# Designing an antibody Fv against a DUF1330 protein

The target is a DUF1330 domain-containing protein from Roseiarcaceae bacterium H3SJ34-1, possibly a single domain of it.

Target sequence: MVAYLFMERLELWDASFRDEYRALAARTTALHGGKYISVSRNHILLEGAGVPDVLSLVEFPTLGAAQEWYRSAEYQKAVKIRNTGSRDRLLLFEASAPAYAIAAGAT

Starting heavy (HC) and light (LC) variable domains, each numbered sequentially: VH: EVQLVESGGGLMRPGGSLKLSCAASGFTISSYGASWVRQTPEKRLEWVAYISKRRGSTYYADTEKGRFTISRDNAKNTLYLQLSSLKIEDTAMYYCVRNRKDSFTFAYWGQGTSVTVSS VL: DIKMTQSPSSMYASLGERVTFTCKASQDVIKTISWFQQRPGKSPKTLIYRADKLLDGVPSRFSGSGSGQDYSLTISSLEYEDMGVYFCLQFYGHLATFGGGTKLELK

Modelled complex:
């Protein structure tokens, strides 16, 4: 069952990290079977509050592969580099239907 | 030409409140990250607060948490620092500081405005 | 909080000498170090950004170096106008802290 990484850049105060981070993130993602699905900088807020600077969606072959990627020493080096210039939110989830899908009386 | 002009400092008693202003010219205040930095009578420099470009997310030094508020007024092109519950140890020269674009550089400093808190 | 240690609190040098200032961070700050000069009676002025990048208008006799926890600022040949106090600052993760400063005095 595939897993998705959803990544939001919530704040950017210093952009100098970008080239080094991107190189490490791309290499470590590929080593763990990850594929970048989309990167967006031009998105529209329809409801709610807060518009992130960047959105990214990455697909991994399994949740386990994504977790191994995240805790790998090389990606954790990239995290420290990213933290020099941005604050981000990263969320992993599996490609599965909700446990109480609409037929269970969502109202 | 980029300029930052602080004002609003003065002599205050403990427990008082004061609002410092930083008038910006030569650039749009909301396009850059900005900070307040103070220098104590002992000449130590202390970062106080930061406000991000555009979104205006705010961050504060741990020691000033809850007493100070950084803000800006985009229509007046002005940065503010609201000081509340003033203490003697808040006595300092307060500087307005602007970053370069997308860089945490403290590249432009104002001349400062003096705050003295005494009983 | 990340602490920045500058020592000594003052030093003496002659015109034309090579002068080196040091700062030690309490943890690896990934080169998020800036250096500042404050001449007597003036506002601080930023010299160096991200450990080794000179700001525009800063004389080339100034240079920065270091990595990890240990950082240096060097004046290759001291000039009279270089007297003042030199501060370092770290900005890892938004929470900036200054070192205590080193006063440079003429012999």
């Amino acid at each position: 069952m595939v897993a998705y990484l959803f990544m939001e850049r919530l704040e950017l105060w210093d952009a100098s990290f970008r080239d080094e981070y991107r190189a490490l993130a791309a290499r470590t993602t590929a080593l763990h079977g990850g594929k970048y699905i989309s990167v967006s900088r031009n998105h529209i807020l329809l409801e709610g509050a807060g518009v992130p600077d960047v959105l990214s969606l990455v697909e991994f072959p399994t949740l386990g592969a994504a977790q191994e990627w995240y805790r790998s020493a090389e990606y954790q080096k990239a995290v420290k580099i990213r933290n020099t210039g941005s604050r981000d939110r990263l969320l992993l989830f599996e490609a599965s239907a909700p446990a109480y899908a609409i037929a269970a009386g969502a109202t | 030409e980029v300029q930052l002009v602080e004002s609003g400092g003065g002599l205050m008693r403990p427990g008082g409140s004061l609002k410092l202003s930083c008038a910006a010219s030569g650039f749009t205040i909301s396009s850059y990250g900005a900070s307040w930095v103070r220098q104590t009578p002992e000449k130590r420099l202390e970062w106080v607060a930061y406000i991000s470009k555009r979104r205006g997310s705010t961050y504060y030094a741990d020691t000033e948490k809850g007493r100070f508020t950084i803000s800006r007024d985009n229509a007046k092109n002005t940065l503010y620092l609201q000081l509340s519950s003033l203490k003697i140890e808040d006595t300092a020269m307060y500087y307005c500081v602007r970053n370069r674009k997308d860089s945490f550089t403290f590249a432009y400093w104002g001349q400062g405005t003096s705050v003295t808190v005494s009983s | 909080d990340i602490k920045m240690t500058q020592s000594p609190s003052s030093m003496y040098a002659s015109l034309g000498e090579r002068v080196t200032f040091t700062c030690k961070a309490s943890q690896d700050v990934i080169k998020t170090i800036s250096w500042f000069q404050q001449r007597p009676g003036k506002s601080p002025k930023t010299l160096i950004y991200r450990a080794d990048k000179l700001l525009d208008g800063v004389p080339s006799r100034f240079s920065g170096s270091g990595s990890g926890q240990d950082y240096s600022l060097t004046i290759s040949s001291l000039e009279y106008e270089d007297m003042g106090v030199y501060f370092c600052l770290q900005f890892y993760g938004h929470l900036a802290t200054f070192g205590g400063g080193t006063k440079l005095e003429l012999k």

All structures and outcomes here are computed, and none comes from an experiment.

## The loops facing Val51, Asn83 and Ala15

The first mutant is HC Arg55His, in CDR-H2, where the arginine hydrogen-bonds to the backbone of target Val51. The swap is predicted to be harmless. Histidine keeps that bond and also packs against Val51, so a long, charged side chain seems unnecessary here. With no gain, the starting sequence remains the working design.

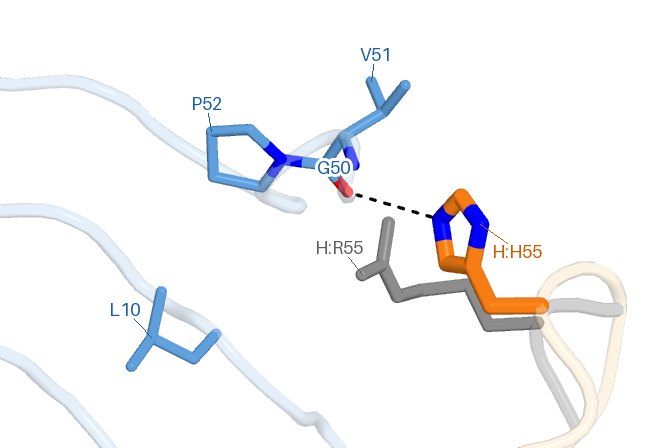
HC Arg55His near target Val51 and Pro52, with the old side chain in gray, the new one in orange and target residues in blue. These views use one predicted model apiece and draw its polar contacts as dashes; the description keeps to bonds found in a majority of the models.

LC Tyr92Leu replaces a CDR-L3 ring that rests on Asn83 and Thr84 in a target helix. This one is predicted to be harmful, and the tyrosine stays. Leucine still reaches Thr84 but loses Asn83, probably because it lacks the length and flat face to cover both.

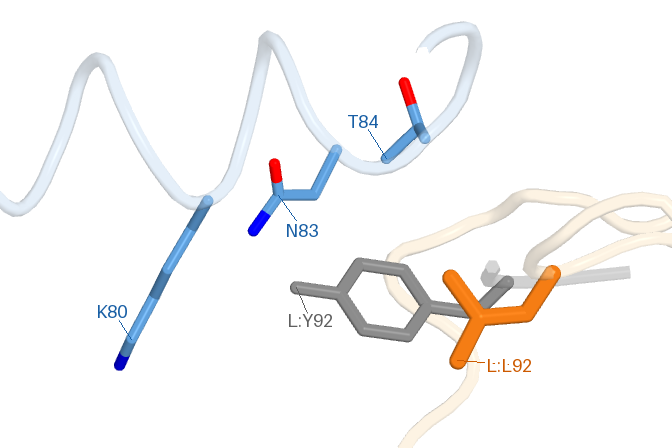
LC Tyr92Leu beside target Lys80, Asn83 and Thr84.

Next comes HC Asp102Leu/LC Gly93Lys. The aspartate, in CDR-H3, makes a backbone-to-backbone hydrogen bond with target Ala15, while the glycine only grazes target Trp13 and Asn83. The pair is predicted to be harmless and is not carried forward. Leucine preserves the bond, as one might expect when only main-chain atoms are involved. Lysine settles against Asn83 with no net benefit.

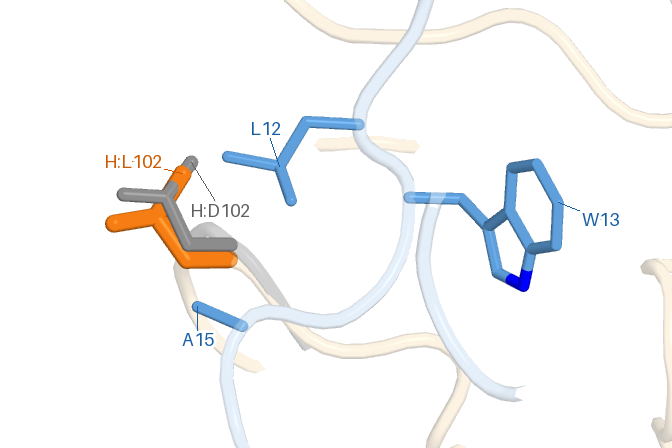
HC Asp102Leu with target Leu12, Trp13 and Ala15.

## Around the Trp13 loop

In LC Thr32Asn/Tyr49Arg/His94Asp, the threonine sits against target Thr84, the histidine lies on target Trp13, and the framework tyrosine has no stable contact. The mutant is predicted to be very harmful and is dropped. It has no reliable modelled position on the target, so there are no new contacts to read. A negative charge beside the Trp13 ring could be costly, but any of the swaps may be responsible.

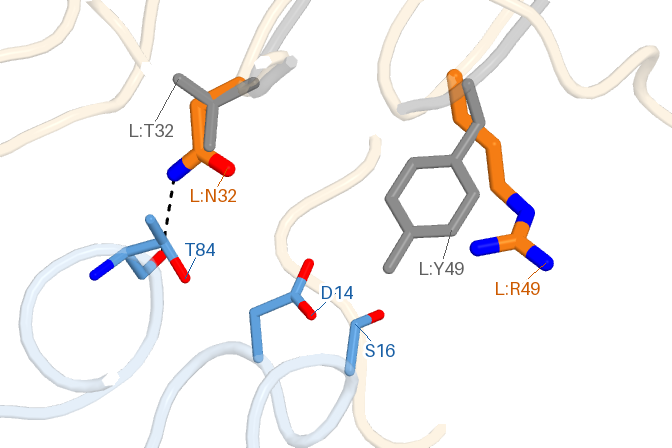
LC Thr32Asn/Tyr49Arg with target Asp14, Ser16 and Thr84.

HC Ser52Trp changes a CDR-H2 serine that makes no lasting contact with the target. It is predicted to be helpful and enters the working design. The tryptophan packs along target Leu12, Trp13 and Asp14. Its broad indole ring likely covers loop surface that serine is too short to reach, and as a lone swap it can take the credit.

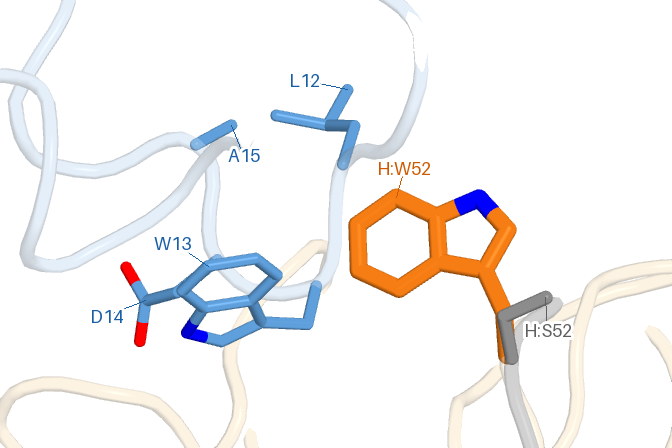
HC Ser52Trp with target Leu12, Trp13, Asp14 and Ala15, the old binder laid onto the new pose.

HC Ser31Asp/LC His94Pro pairs a CDR-H1 serine that has no regular contact with the CDR-L3 histidine on target Trp13. Together the swaps are predicted to be helpful, and both are kept. HC Asp31 stays out of steady contact, and LC Pro94 takes over the packing on Trp13. Proline often stacks well on aromatic rings and can stiffen a loop, but the contacts don't reveal which swap brings the gain.

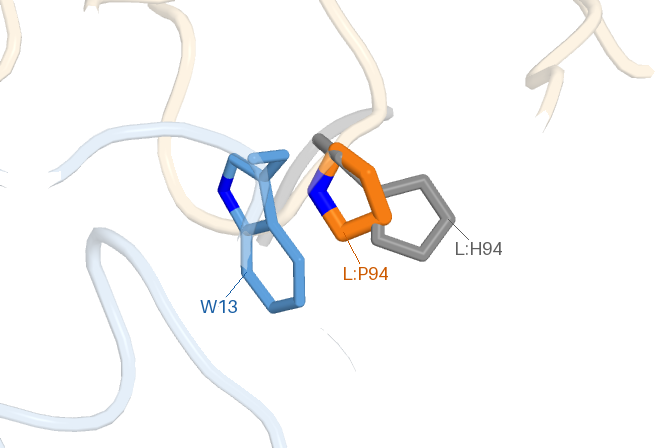
LC His94Pro next to target Trp13.

The next mutant is HC Tyr50Leu/HC Thr105Arg/LC Thr32Ser. The tyrosine packs on target Trp13 and hydrogen-bonds to its backbone, HC Thr105 brushes target Asp14, and LC Thr32 rests on target Thr84. The combination is predicted to be very harmful, so it is discarded.

Leucine still touches Trp13 but has no hydroxyl for the bond, and serine, a methyl group smaller than threonine, hardly reaches Thr84. The arginine packs on Asp14 and bonds to it through its own backbone. Meanwhile HC Phe104 loses its bond to Asp14, and LC Tyr92 slips off target Asn83. The accumulated losses probably outweigh what arginine adds.

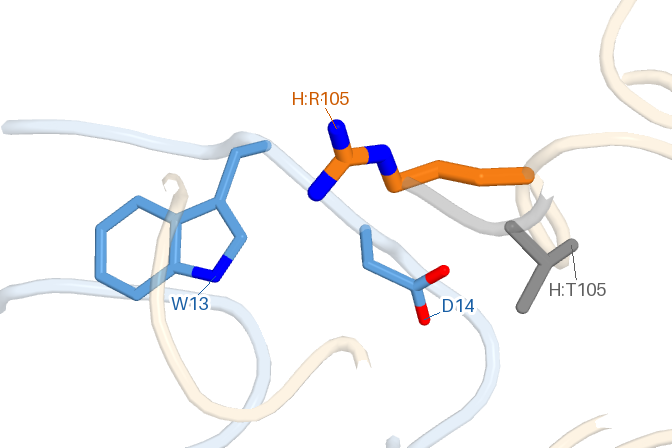
HC Thr105Arg with target Trp13 and Asp14.

## Asp14 and the Lys80 helix

HC Phe104Leu/LC Ile30Arg/LC Arg50Pro alters several contact residues. The phenylalanine covers target Trp13 and Asp14, with a backbone hydrogen bond to the latter. The isoleucine lies on target Lys80, Ile81 and Thr84. The CDR-L2 arginine forms a salt bridge with Asp14, packs on target Ser16 and hydrogen-bonds to Thr84.

This mutant is predicted to be severely harmful and is set aside. No dependable binding arrangement emerges for it. Proline cannot replace arginine's polar contacts, and a positive charge at LC 30 might repel Lys80, though neither explanation is tested alone.

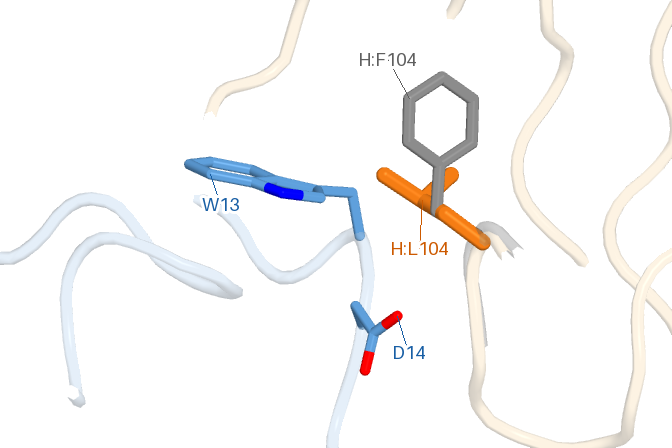
HC Phe104Leu with target Trp13 and Asp14, the mutant laid onto the earlier design's pose.

HC Phe104Met/LC Ile30Val revisits the phenylalanine on target Trp13 and Asp14 and the isoleucine on the helix. The prediction is that it is harmless, and the working design stands. Methionine keeps the Trp13 packing and the backbone bond to Asp14, though it no longer packs on Asp14. Valine holds target Lys80 and Thr84 but lets go of Ile81, while LC Asp28 gains a salt bridge with Lys80. Both replacements are hydrophobic and seem to preserve enough of the fit.

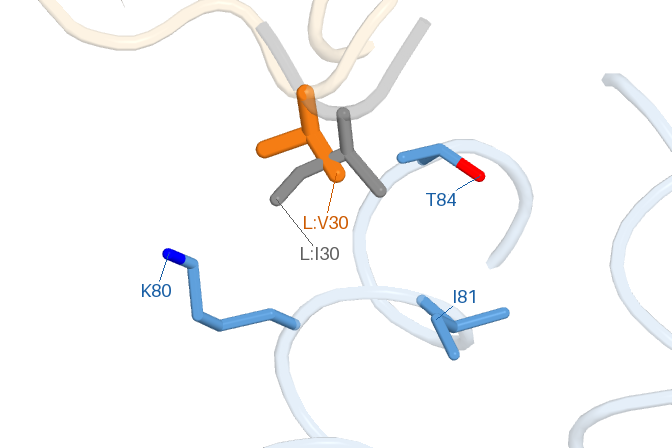
LC Ile30Val against target Lys80, Ile81 and Thr84.

HC Trp52Phe/LC Ile30Val/LC Pro94His changes the tryptophan spanning target Leu12 to Asp14, that same isoleucine, and the proline on target Trp13. It is predicted to be harmful and is not adopted. Phenylalanine reaches Leu12 and Trp13 but misses Asp14, and histidine packs on Trp13. Valine again loses Ile81, the LC Asp28 salt bridge returns, and LC Phe91 gains packing on Asp14. Since the valine is tolerated in the previous mutant, the smaller ring at HC 52, the loss of proline, or both are the likelier causes.

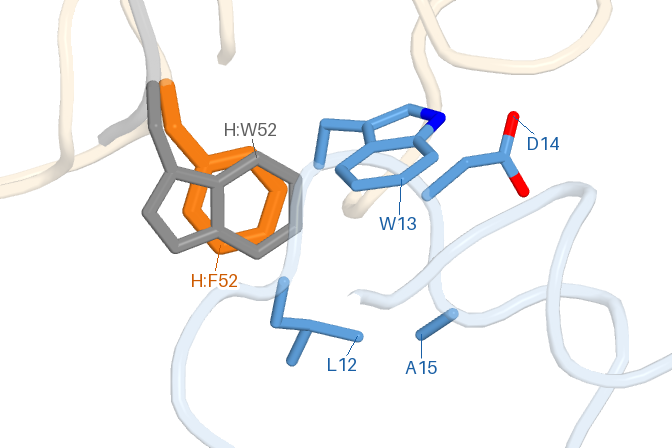
HC Trp52Phe beside target Leu12, Trp13, Asp14 and Ala15.

## CDR-H2 and the light-chain side of the site

HC Arg54Tyr/LC Ile30Val swaps a CDR-H2 arginine that has no consistent contact, along with the isoleucine on target Lys80, Ile81 and Thr84. This pair is predicted to be harmless, leaving the working design unchanged. Tyrosine packs on Asp53, in a target strand, and HC Trp52 gains a hydrogen bond to the backbone of target Leu12. Valine drops Ile81, and LC Asp28 pairs with Lys80 as before. Added contacts evidently need not add up to a better design.

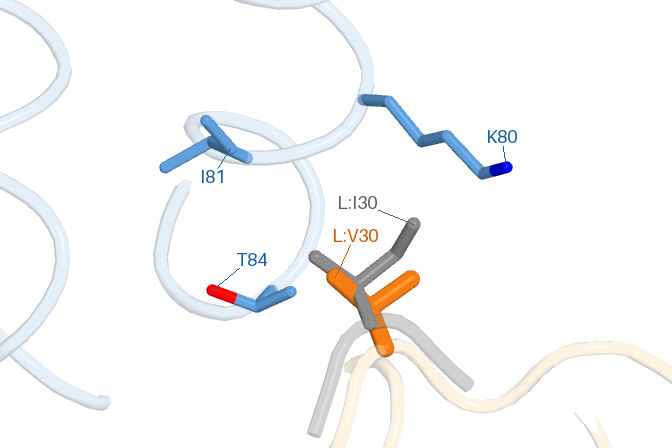
LC Ile30Val with target Lys80, Ile81 and Thr84.

In HC Arg54Tyr/LC Ile33Val/LC Phe91Thr, neither the arginine nor the isoleucine touches the target steadily, and the phenylalanine only skims target Asp14 and Thr84. The set is predicted to be helpful, and all of it joins the working design.

This time the tyrosine both packs on target Asp53 and hydrogen-bonds to it. Valine makes no steady contact, threonine just brushes Thr84, and LC Arg50 loses its salt bridge with Asp14. The new bond may contribute, but HC Tyr54 brings no net gain in the previous mutant. The smaller light-chain residues may let the loops settle differently, although no swap is isolated.

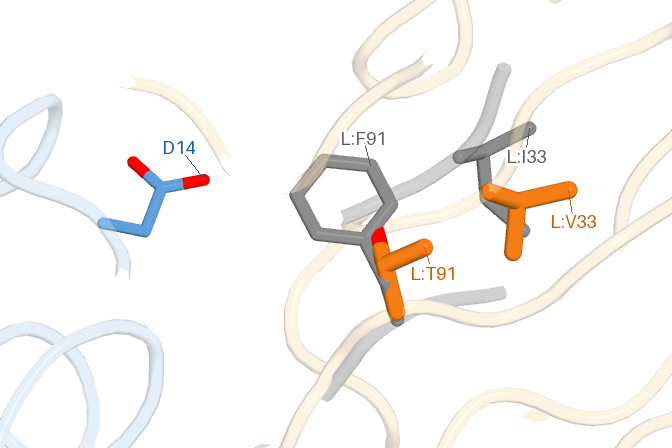
LC Phe91Thr/Ile33Val near target Asp14.

## CDR-L3 and its neighbors

LC Tyr92Trp/Pro94Val replaces the tyrosine on target Asn83 and Thr84 and the proline on target Trp13. The model predicts it to be very harmful, and neither swap is kept. Tryptophan retains Thr84 but loses Asn83, as leucine does at this position, which suggests that shape matters more than bulk. Valine still touches Trp13, but HC Phe104 no longer packs on it, so the disturbance appears to spread across both chains.

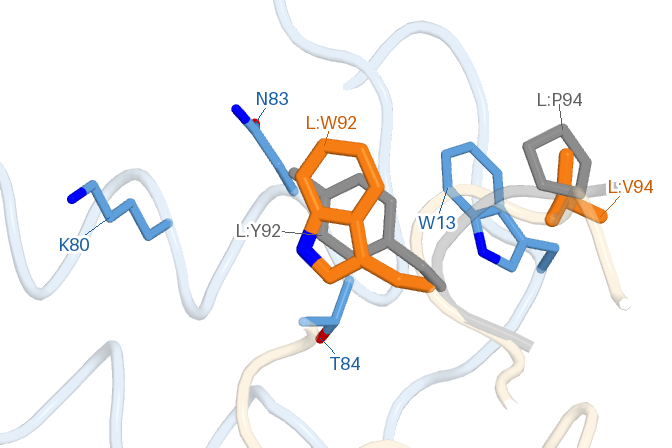
LC Tyr92Trp/Pro94Val with target Trp13, Lys80, Asn83 and Thr84.

LC Ile30Val/Thr91Ser shortens the isoleucine, now on target Lys80 and Thr84, and the threonine that lightly touches Thr84. These swaps are predicted to be harmless and are not taken up. Valine packs on Lys80, Ile81 and Thr84, and serine remains at the fringe. The LC Asp28 salt bridge and the HC Trp52 bond to target Leu12 both reappear. Neither position seems to depend on the methyl group it loses.

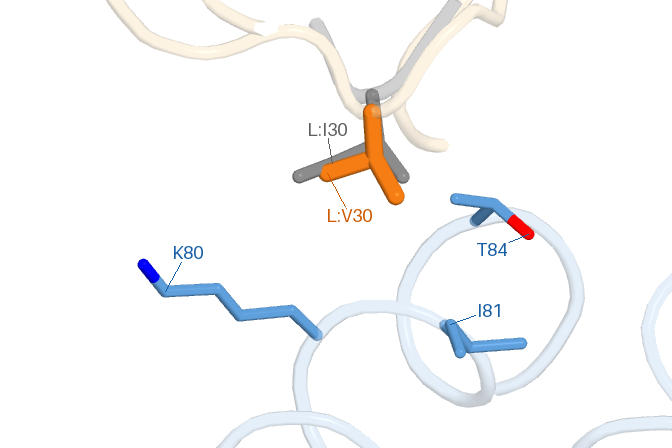
LC Ile30Val alongside target Lys80, Ile81 and Thr84.

HC Ser103Arg/LC Tyr92Phe changes a CDR-H3 serine that hydrogen-bonds to target Asp14, plus the tyrosine on target Asn83 and Thr84. It is predicted to be highly harmful and is left behind. The model cannot place this mutant with confidence. Arginine may be too bulky for the serine's spot despite its complementary charge, or the tyrosine's hydroxyl may matter, and the two possibilities can't be separated.

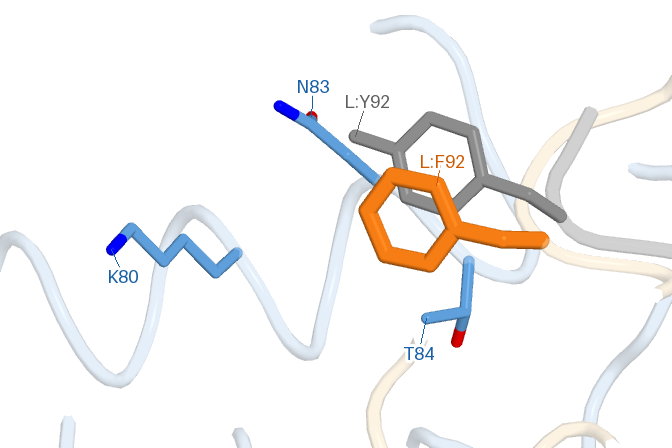
LC Tyr92Phe with target Lys80, Asn83 and Thr84.

## What this target wants from a binder

The best design carries HC Ser31Asp/Ser52Trp/Arg54Tyr and LC Ile33Val/Phe91Thr/His94Pro. It is predicted to be far better than the start, with moderate confidence in the modelled interface.

Final sequences: VH: EVQLVESGGGLMRPGGSLKLSCAASGFTISDYGASWVRQTPEKRLEWVAYIWKYRGSTYYADTEKGRFTISRDNAKNTLYLQLSSLKIEDTAMYYCVRNRKDSFTFAYWGQGTSVTVSS VL: DIKMTQSPSSMYASLGERVTFTCKASQDVIKTVSWFQQRPGKSPKTLIYRADKLLDGVPSRFSGSGSGQDYSLTISSLEYEDMGVYFCLQTYGPLATFGGGTKLELK

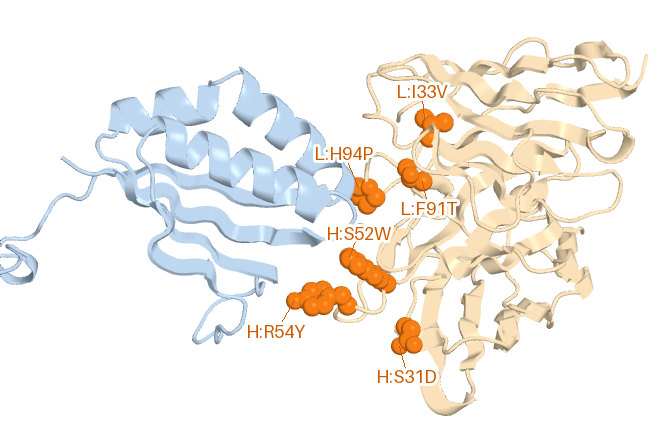
The whole final complex, with the target in pale blue, the binder in pale orange and the side chains that differ from the start as orange spheres.

Above all, the predictions favor rings around target Trp13: HC Tyr50, Trp52, Tyr59 and Phe104, together with LC Pro94. The large indole at HC 52 has the clearest support, while methionine appears acceptable at HC 104.

Polar contacts complete the site. Small HC Ser103 and the backbone of HC 104 bond to target Asp14, and the backbone of HC 102 bonds to target Ala15. HC Tyr54 meets target Asp53, and either arginine or histidine at HC 55 reaches the backbone of target Val51. LC Arg50 rests on target Ser16, and its salt bridge with Asp14 seems dispensable.

Along the helix, the predictions favor tyrosine at LC 92 to span target Asn83 and Thr84, isoleucine or valine at LC 30, and threonine at LC 32. Threonine or serine suffices at LC 91.

The main thing to avoid is replacing LC Tyr92, since every mutant that does so fares worse. With less certainty, because these swaps come in groups, the predictions also disfavor losing HC Tyr50 or LC Pro94, putting proline at LC 50, and placing arginine at HC 103, HC 105 or LC 30.